Substitutions in a minibinder against a peptidoglycan binding-like domain

The target was a peptidoglycan binding-like domain-containing protein from a Verrucomicrobiota bacterium.

Target sequence: MDAFHRHRHEWHDRDWWHNHCDTIVFVTTGYYFLDGSYWYPAFGYDPLNSYYDYDGPIYTYGNLLPDEVIANVQVALQNAGYYFGQITGSLSFDTRAALANFQRDYGLEITGAIDEATVGTLGLSQSDSEFQTDSQF

Starting binder sequence: MDALEATWAFYEEWFRERRESPPPRVALASSERDYREAVEYAEREGSPRVEELLRRLRRLYEEVRRRAQ

Co-folded model of the target and the binder:
Amino acid sequence: MDAFHRHRHEWHDRDWWHNHCDTIVFVTTGYYFLDGSYWYPAFGYDPLNSYYDYDGPIYTYGNLLPDEVIANVQVALQNAGYYFGQITGSLSFDTRAALANFQRDYGLEITGAIDEATVGTLGLSQSDSEFQTDSQF
Amino acid sequence: MDALEATWAFYEEWFRERRESPPPRVALASSERDYREAVEYAEREGSPRVEELLRRLRRLYEEVRRRAQ
Repeated sequence: MDAFHRHRHEWHDRDWWHNHCDTIVFVTTGYYFLDGSYWYPAFGYDPLNSYYDYDGPIYTYGNLLPDEVIANVQVALQNAGYYFGQITGSLSFDTRAALANFQRDYGLEITGAIDEATVGTLGLSQSDSEFQTDSQF
Repeated sequence: MDALEATWAFYEEWFRERRESPPPRVALASSERDYREAVEYAEREGSPRVEELLRRLRRLYEEVRRRAQ
């Protein structure tokens, strides 16, 4: 199983996460832990987190946080004509639909998720010589 | 598989996993948010195909709610 499919439905309490993960962050959609190049939801880390949903796993680049990656993907999908909602930093139903449509049109696996191939095809995982591609901020 | 089916299958699989491994009650709120967003999408689209997909998802969501501890 590749890194994208690792850690599916991995529920643990807060003490377990503290003892087994080096990097845990909180963003607007919940807690995530970093493993390799992916942010994964830290299910159970906060038992009162009513906003926690299945936004992961999220391929990261440039040391970006989960919500920062999602926001950049939403902007890229909007510029490409696939996404018309607000830039929220959360994988809403509309964002996943846009991802799936993009993935279909570009011959990628249709996951509706932010995987390495999708980020690369969107032009977001930059090389040193490609830093000029997006200056929207 | 077309992109609409892939999107809905993602949420069907997610709720199926939660049905089989019921979450603590506090985690139920995220399932409610996901379901609410799917309902809002279906209301905007209004197509019979999307309505059928929503009916399938609703059944799974109801089971997740029932099994949550």

All structures and binding effects described here were predicted by computation, and none was measured.

In trial 1, A6V/R33I was predicted to bind worse than the starting design. Binder Ala6, in helix 1, had rested against target Ile110, and binder Arg33, in helix 2, had formed a salt bridge with target Asp53. The variant could not be placed reliably on the target. Losing the charge pair was a plausible cause, although the larger side chain at position 6 may also have contributed.

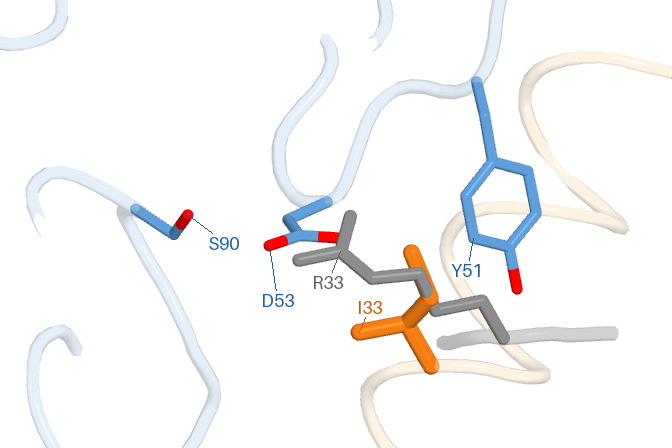
R33I beside target Tyr51, Asp53 and Ser90, with the old side chain in gray, the new one in orange and target residues in blue. Dashes in these pictures mark polar contacts in a single prediction; the discussion ignores those that don't recur across predictions.

Trial 2 introduced A3I/R44E, and the modelled interaction got weaker, leaving the starting design as the current lead. Binder Ala3 had fitted against target Ala100, Asn101 and Arg104, while binder Arg44 had paired with target Asp94. No dependable pose emerged, but isoleucine may have crowded the first site, and glutamate would be expected to repel the aspartate.

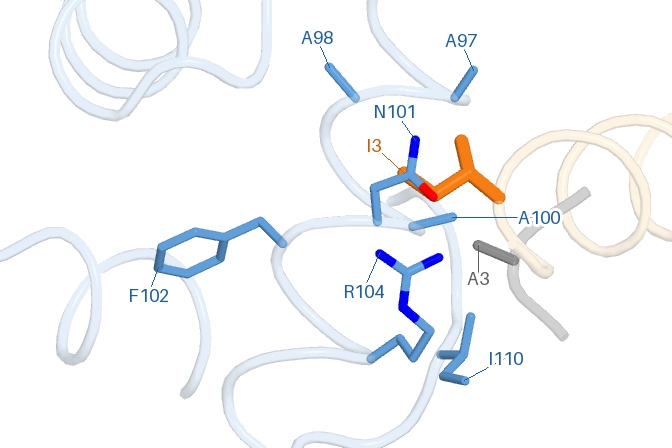
A3I, with the variant laid onto the earlier pose, near target Ala97, Ala100, Asn101 and Arg104.

Trial 3, A3R/F10V/W14L/P23F, was predicted to bind better and became the current lead. The binder shifted on the target, with its Arg3 touching only target Asn101. Binder Phe10 had contacted target Tyr54 and Arg96, whereas Val10 lay against target Ile110, Thr111 and Gly112. Position 14 moved from target Phe43 and Tyr54 to Arg96. In the binder's loop, Pro23 had made no lasting contact, but Phe23 reached target His9, Glu10 and Trp11. Smaller helix side chains and a new aromatic anchor may have allowed a better fit, though no single substitution could be credited.

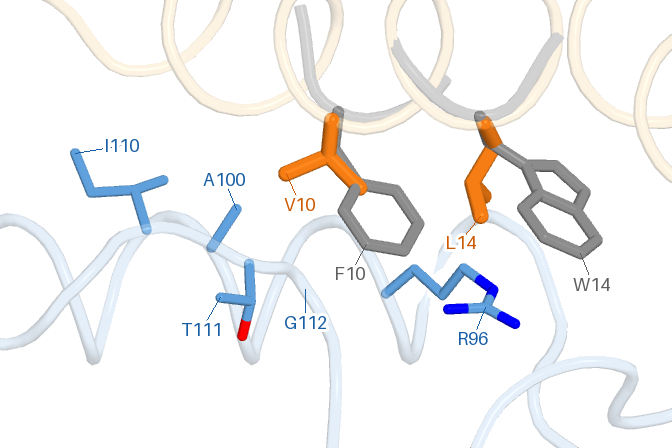
F10V and W14L, with the old binder laid onto the new pose, near target Arg96, Ile110, Thr111 and Gly112.

With V10I alone, the binder in trial 4 was predicted to bind far more weakly than the current lead. Valine had sat against target Ile110, Thr111 and Gly112, and the isoleucine variant had no well-defined placement. The side chains differ by only one methylene group, suggesting that this site had little room for a larger beta-branched residue.

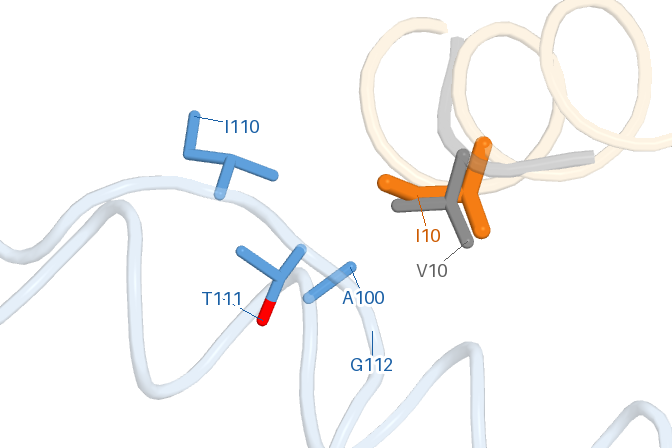
V10I beside target Ala100, Ile110, Thr111 and Gly112.

Trial 5 combined T7F/Y11F/L14Y/E37R and was predicted to bind worse. Binder Phe7 kept threonine's contacts with target Phe93 and Ala97, while Phe11 lacked tyrosine's hydrogen bond to the Phe93 backbone. Binder Tyr14 added hydrogen bonds to the backbone of target Thr111 and Gly112, and binder Arg37 exchanged glutamate's bond to the Phe93 backbone for a salt bridge with target Asp94. Elsewhere, binder Trp8 left Phe93, and binder Arg33 lost a hydrogen bond to target Ser90. The new polar contacts apparently did not offset the disturbance, and the variant was set aside.

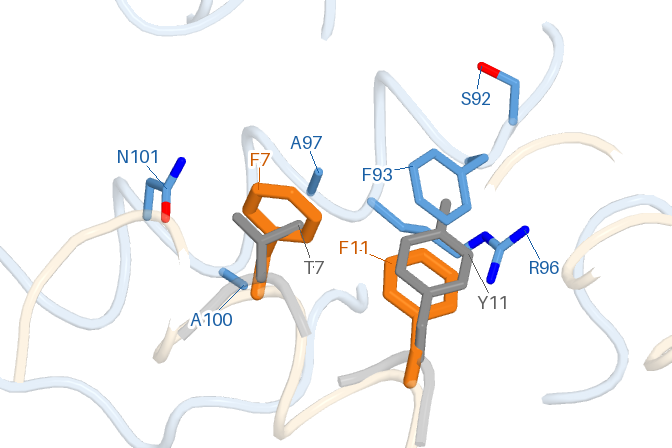
T7F and Y11F near target Phe93, Arg96, Ala97 and Ala100.

Trial 6 tested Y11F by itself. The modelled interaction got much stronger, and this variant became the current lead. The ring still lay against target Phe93 and Arg96, but the hydroxyl and its hydrogen bond to the Phe93 backbone were gone. Removing that hydroxyl from water may have cost more than the bond repaid. The result also suggested that the loss in trial 5 arose from the accompanying substitutions.

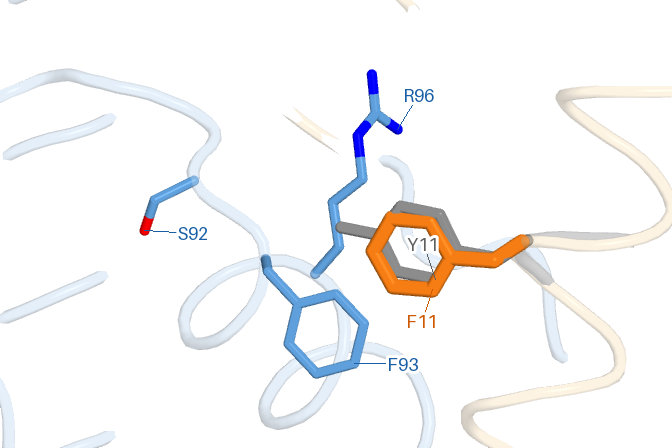
Y11F beside target Ser92, Phe93 and Arg96.

In trial 7, V10L/A29G was predicted to bind more weakly and was not kept. Binder Leu10 retained target Thr111 and Gly112 but traded Ile110 for Arg96 and Ala100. Binder Ala29 had leaned on target Tyr51, which glycine only grazed, and binder Val26 lost target Ser50. Either a poorer fit at position 10 or the missing methyl group and lower helix propensity of glycine could have been responsible.

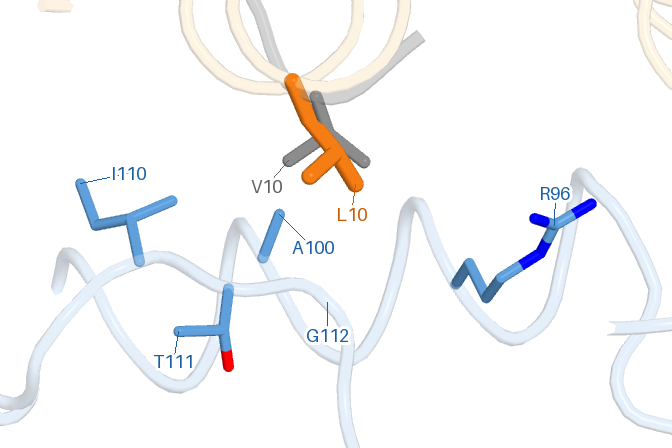
V10L among target Arg96, Ala100, Ile110, Thr111 and Gly112.

F11M/S30L, in trial 8, was predicted to bind far worse. Binder Phe11 had engaged target Phe93 and Arg96, and binder Ser30 had hydrogen-bonded to the backbone of target Tyr52. The binder moved, and neither new side chain held a consistent contact. Flexible methionine may have been a poor replacement for a flat ring, and leucine had no hydroxyl to offer, but the two effects were not separated.

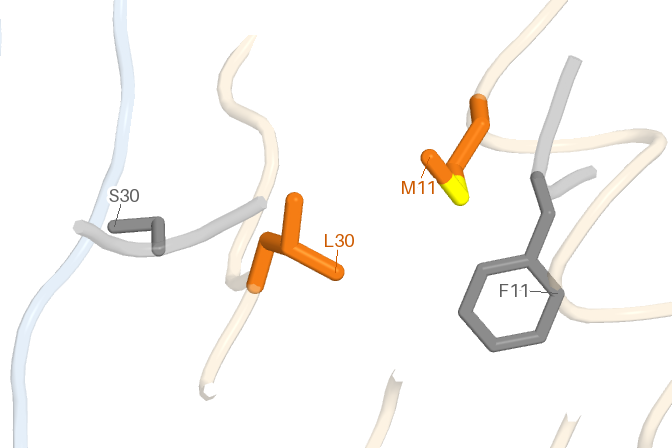
S30L and F11M, with the old binder laid onto the new pose and no target residues drawn.

Trial 9 made E13D/A38G, which was predicted to bind more tightly and was carried forward as the current lead. Binder position 13 had no persistent target contact before or after. Binder Ala38 had pressed against target Phe93, whereas Gly38 hardly reached it, and binder Arg33 gained a contact with target Ser92. Removing the methyl group may have let helix 2 settle around the target's ring, although A38G was never tested alone.

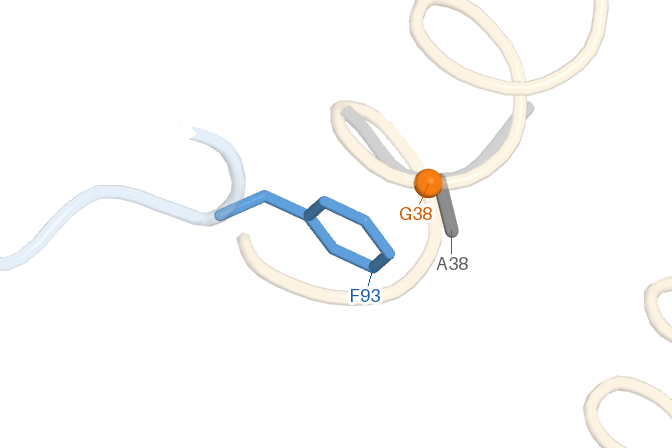
A38G beside target Phe93.

With R3S/V10S/F11Y/L14Y in trial 10, the modelled interaction got much weaker. The replaced binder residues had contacted target Asn101, the Ile110 to Gly112 loop, Phe93 and Arg96, and the variant found no reliable pose. It restored the hydroxyl whose removal had helped in trial 6 and put polar serine in place of Val10, both plausible contributors.

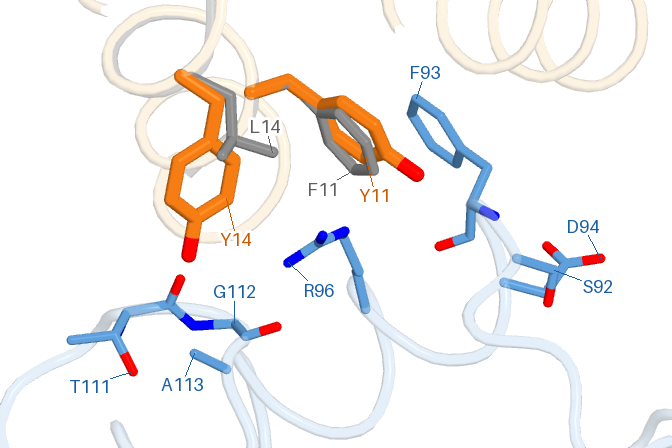
F11Y and L14Y, with the variant laid onto the earlier pose, near target Phe93, Arg96, Thr111 and Gly112.

Trial 11, R3K/A6F/L14Y/S21R, was predicted to bind far worse than the current lead. Binder Arg3, Ala6 and Leu14 had touched target Asn101, Arg104 and Arg96, respectively, while binder Ser21 had no regular partner. The two large rings may have overfilled the contact face of helix 1, but the variant's placement was too uncertain to show this.

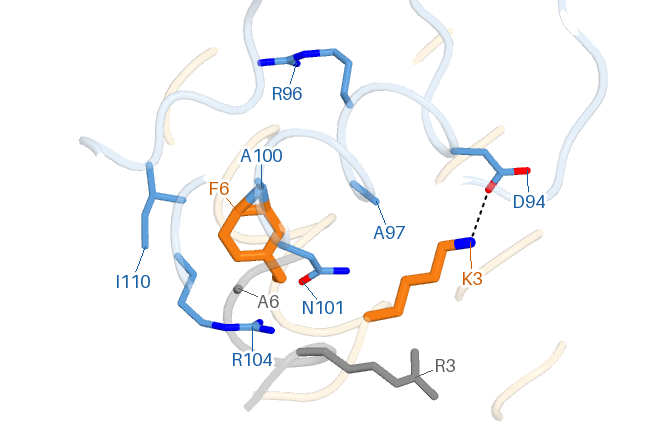
A6F and R3K near target Ala100, Asn101, Arg104 and Ile110.

The single substitution D34S in trial 12 gave a binder predicted to bind much more weakly. Binder Asp34 had only brushed target Phe93, and serine made similarly marginal contact with target Asp53 and Phe93. Further away, binder Phe23 lost target Phe43 and binder Arg33 lost its bond to target Ser90, while binder Arg18 gained hydrogen bonds to the target backbone. These mixed changes did not explain so large an effect.

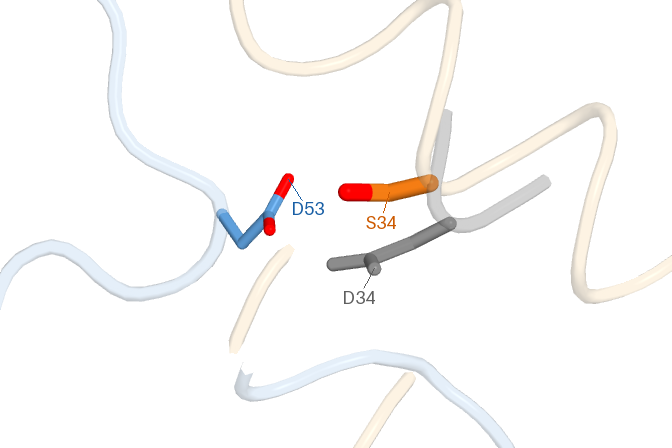
D34S beside target Asp53.

In trial 13, T7V/G38L made the modelled interaction far weaker. Binder Val7 met target Phe93 and Ala97 as threonine had, and binder Leu38 made full contact with Phe93, which glycine had scarcely touched. However, binder Trp8, Phe23 and Val26 lost target Phe93, Phe43 and Ser50, respectively. Together with trial 9, this suggested that bulk at position 38 displaced other contacts, though loss of the Thr7 hydroxyl could also have mattered.

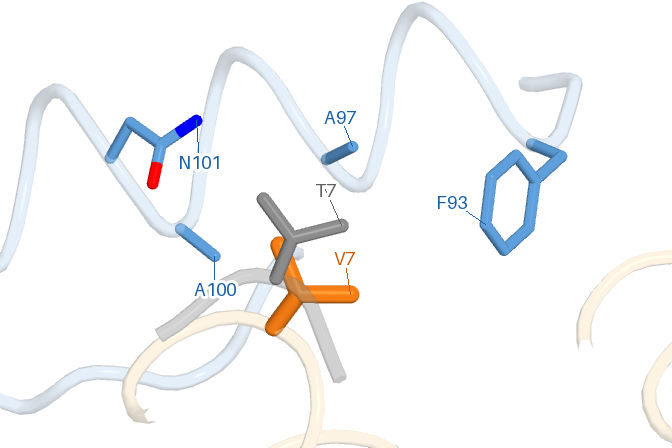
T7V near target Phe93, Ala97, Ala100 and Asn101.

Trial 14 introduced A29S/Y41K and was predicted to bind much worse. Binder Ser29 kept alanine's contact with target Tyr51. Binder Tyr41 had covered target Phe93 and Ala97, whereas Lys41 gave up Ala97 and formed a salt bridge with target Asp94, which binder Arg44 lost. The variant thus appeared to sacrifice an aromatic surface merely to exchange one charge pair for another.

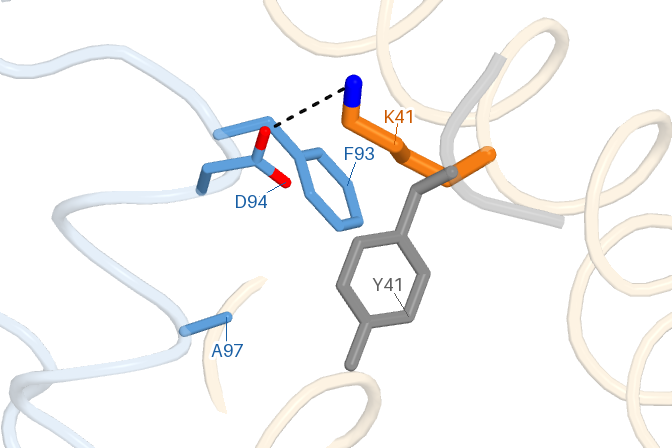
Y41K beside target Phe93, Asp94 and Ala97.

M1D/R3D/S30H/E37W, in trial 15, was predicted to bind far more weakly. Binder Met1 and Ser30 had made only glancing contacts, binder Arg3 had touched target Asn101, and binder Glu37 had hydrogen-bonded to the backbone of target Phe93. No trustworthy pose was obtained, so the loss of that bond and crowding by the larger helix 2 residues remained only possible causes.

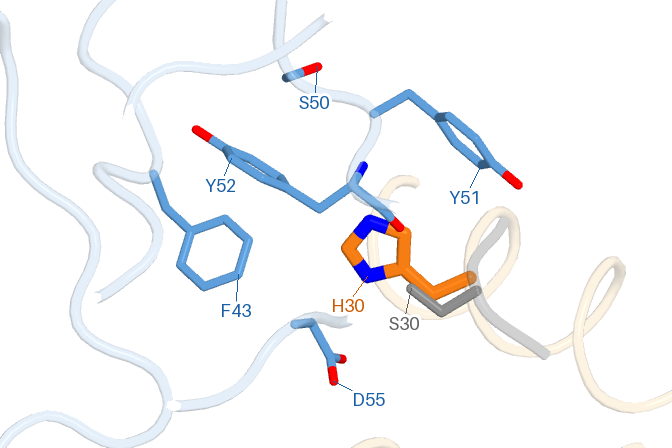
S30H near target Phe43, Ser50, Tyr51, Tyr52 and Asp55.

In trial 16, R3K/R25K/R33D/E37K weakened the modelled interaction. Binder Lys3 still touched target Asn101, and position 25 lost only a faint contact with target Ser50. Binder Arg33 had hydrogen-bonded to target Tyr51 and Ser90 and paired with Asp53, and the short, acidic Asp33 kept none of this. Binder Lys37 stayed against target Phe93 without glutamate's backbone hydrogen bond, and binder Trp8 lost Phe93. Loss of the polar network on helix 2 was the likeliest explanation.

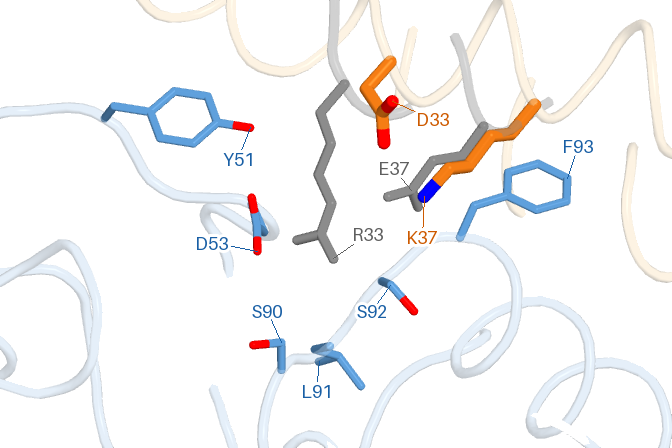
R33D and E37K near target Tyr51, Asp53, Ser90, Ser92 and Phe93.

The best design overall came from trial 9 and carried A3R/F10V/Y11F/E13D/W14L/P23F/A38G. It had a confidently modelled interface and was predicted to bind far better than the starting design.

Final binder sequence: MDRLEATWAVFEDLFRERRESPFPRVALASSERDYREGVEYAEREGSPRVEELLRRLRRLYEEVRRRAQ

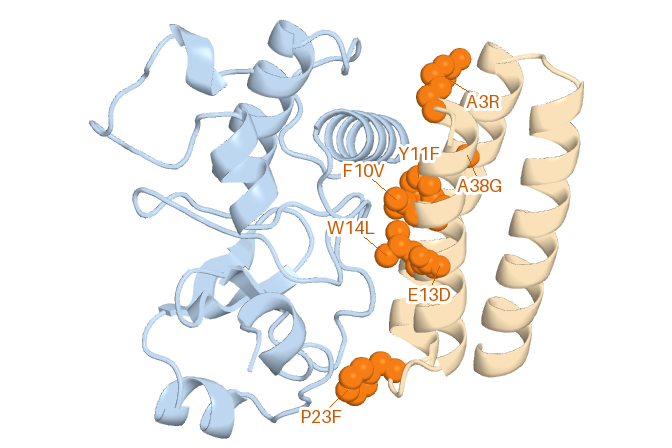
The whole final complex, with the target in pale blue, the binder in pale orange and side chains that differ from the start as orange spheres.

The predictions favored a binder that surrounded target Phe93 with Thr7, Trp8, Phe11, Glu37 and Tyr41. Single substitutions gave the clearest preferences: phenylalanine over tyrosine at binder position 11, valine over isoleucine at position 10 against the target's Ile110 to Gly112 loop, and, for unclear reasons, aspartate over serine at position 34. Combined substitutions pointed less directly to small residues at binder positions 6 and 38, leucine at 14 against target Arg96, and aromatic rings at 41 and at 23, the latter beside target Trp11 and Phe43.

The favored polar contacts were binder Arg33 with target Tyr51, Asp53 and Ser90, binder Glu37 with the target Phe93 backbone, and binder Arg44 with target Asp94. The predictions disfavored variants that reversed these charges, added bulk at binder positions 6, 7 or 38, enlarged Val10, or removed the ring at 11 or 41. An added hydrogen bond or salt bridge did not ensure tighter predicted binding when existing contacts were lost along with it.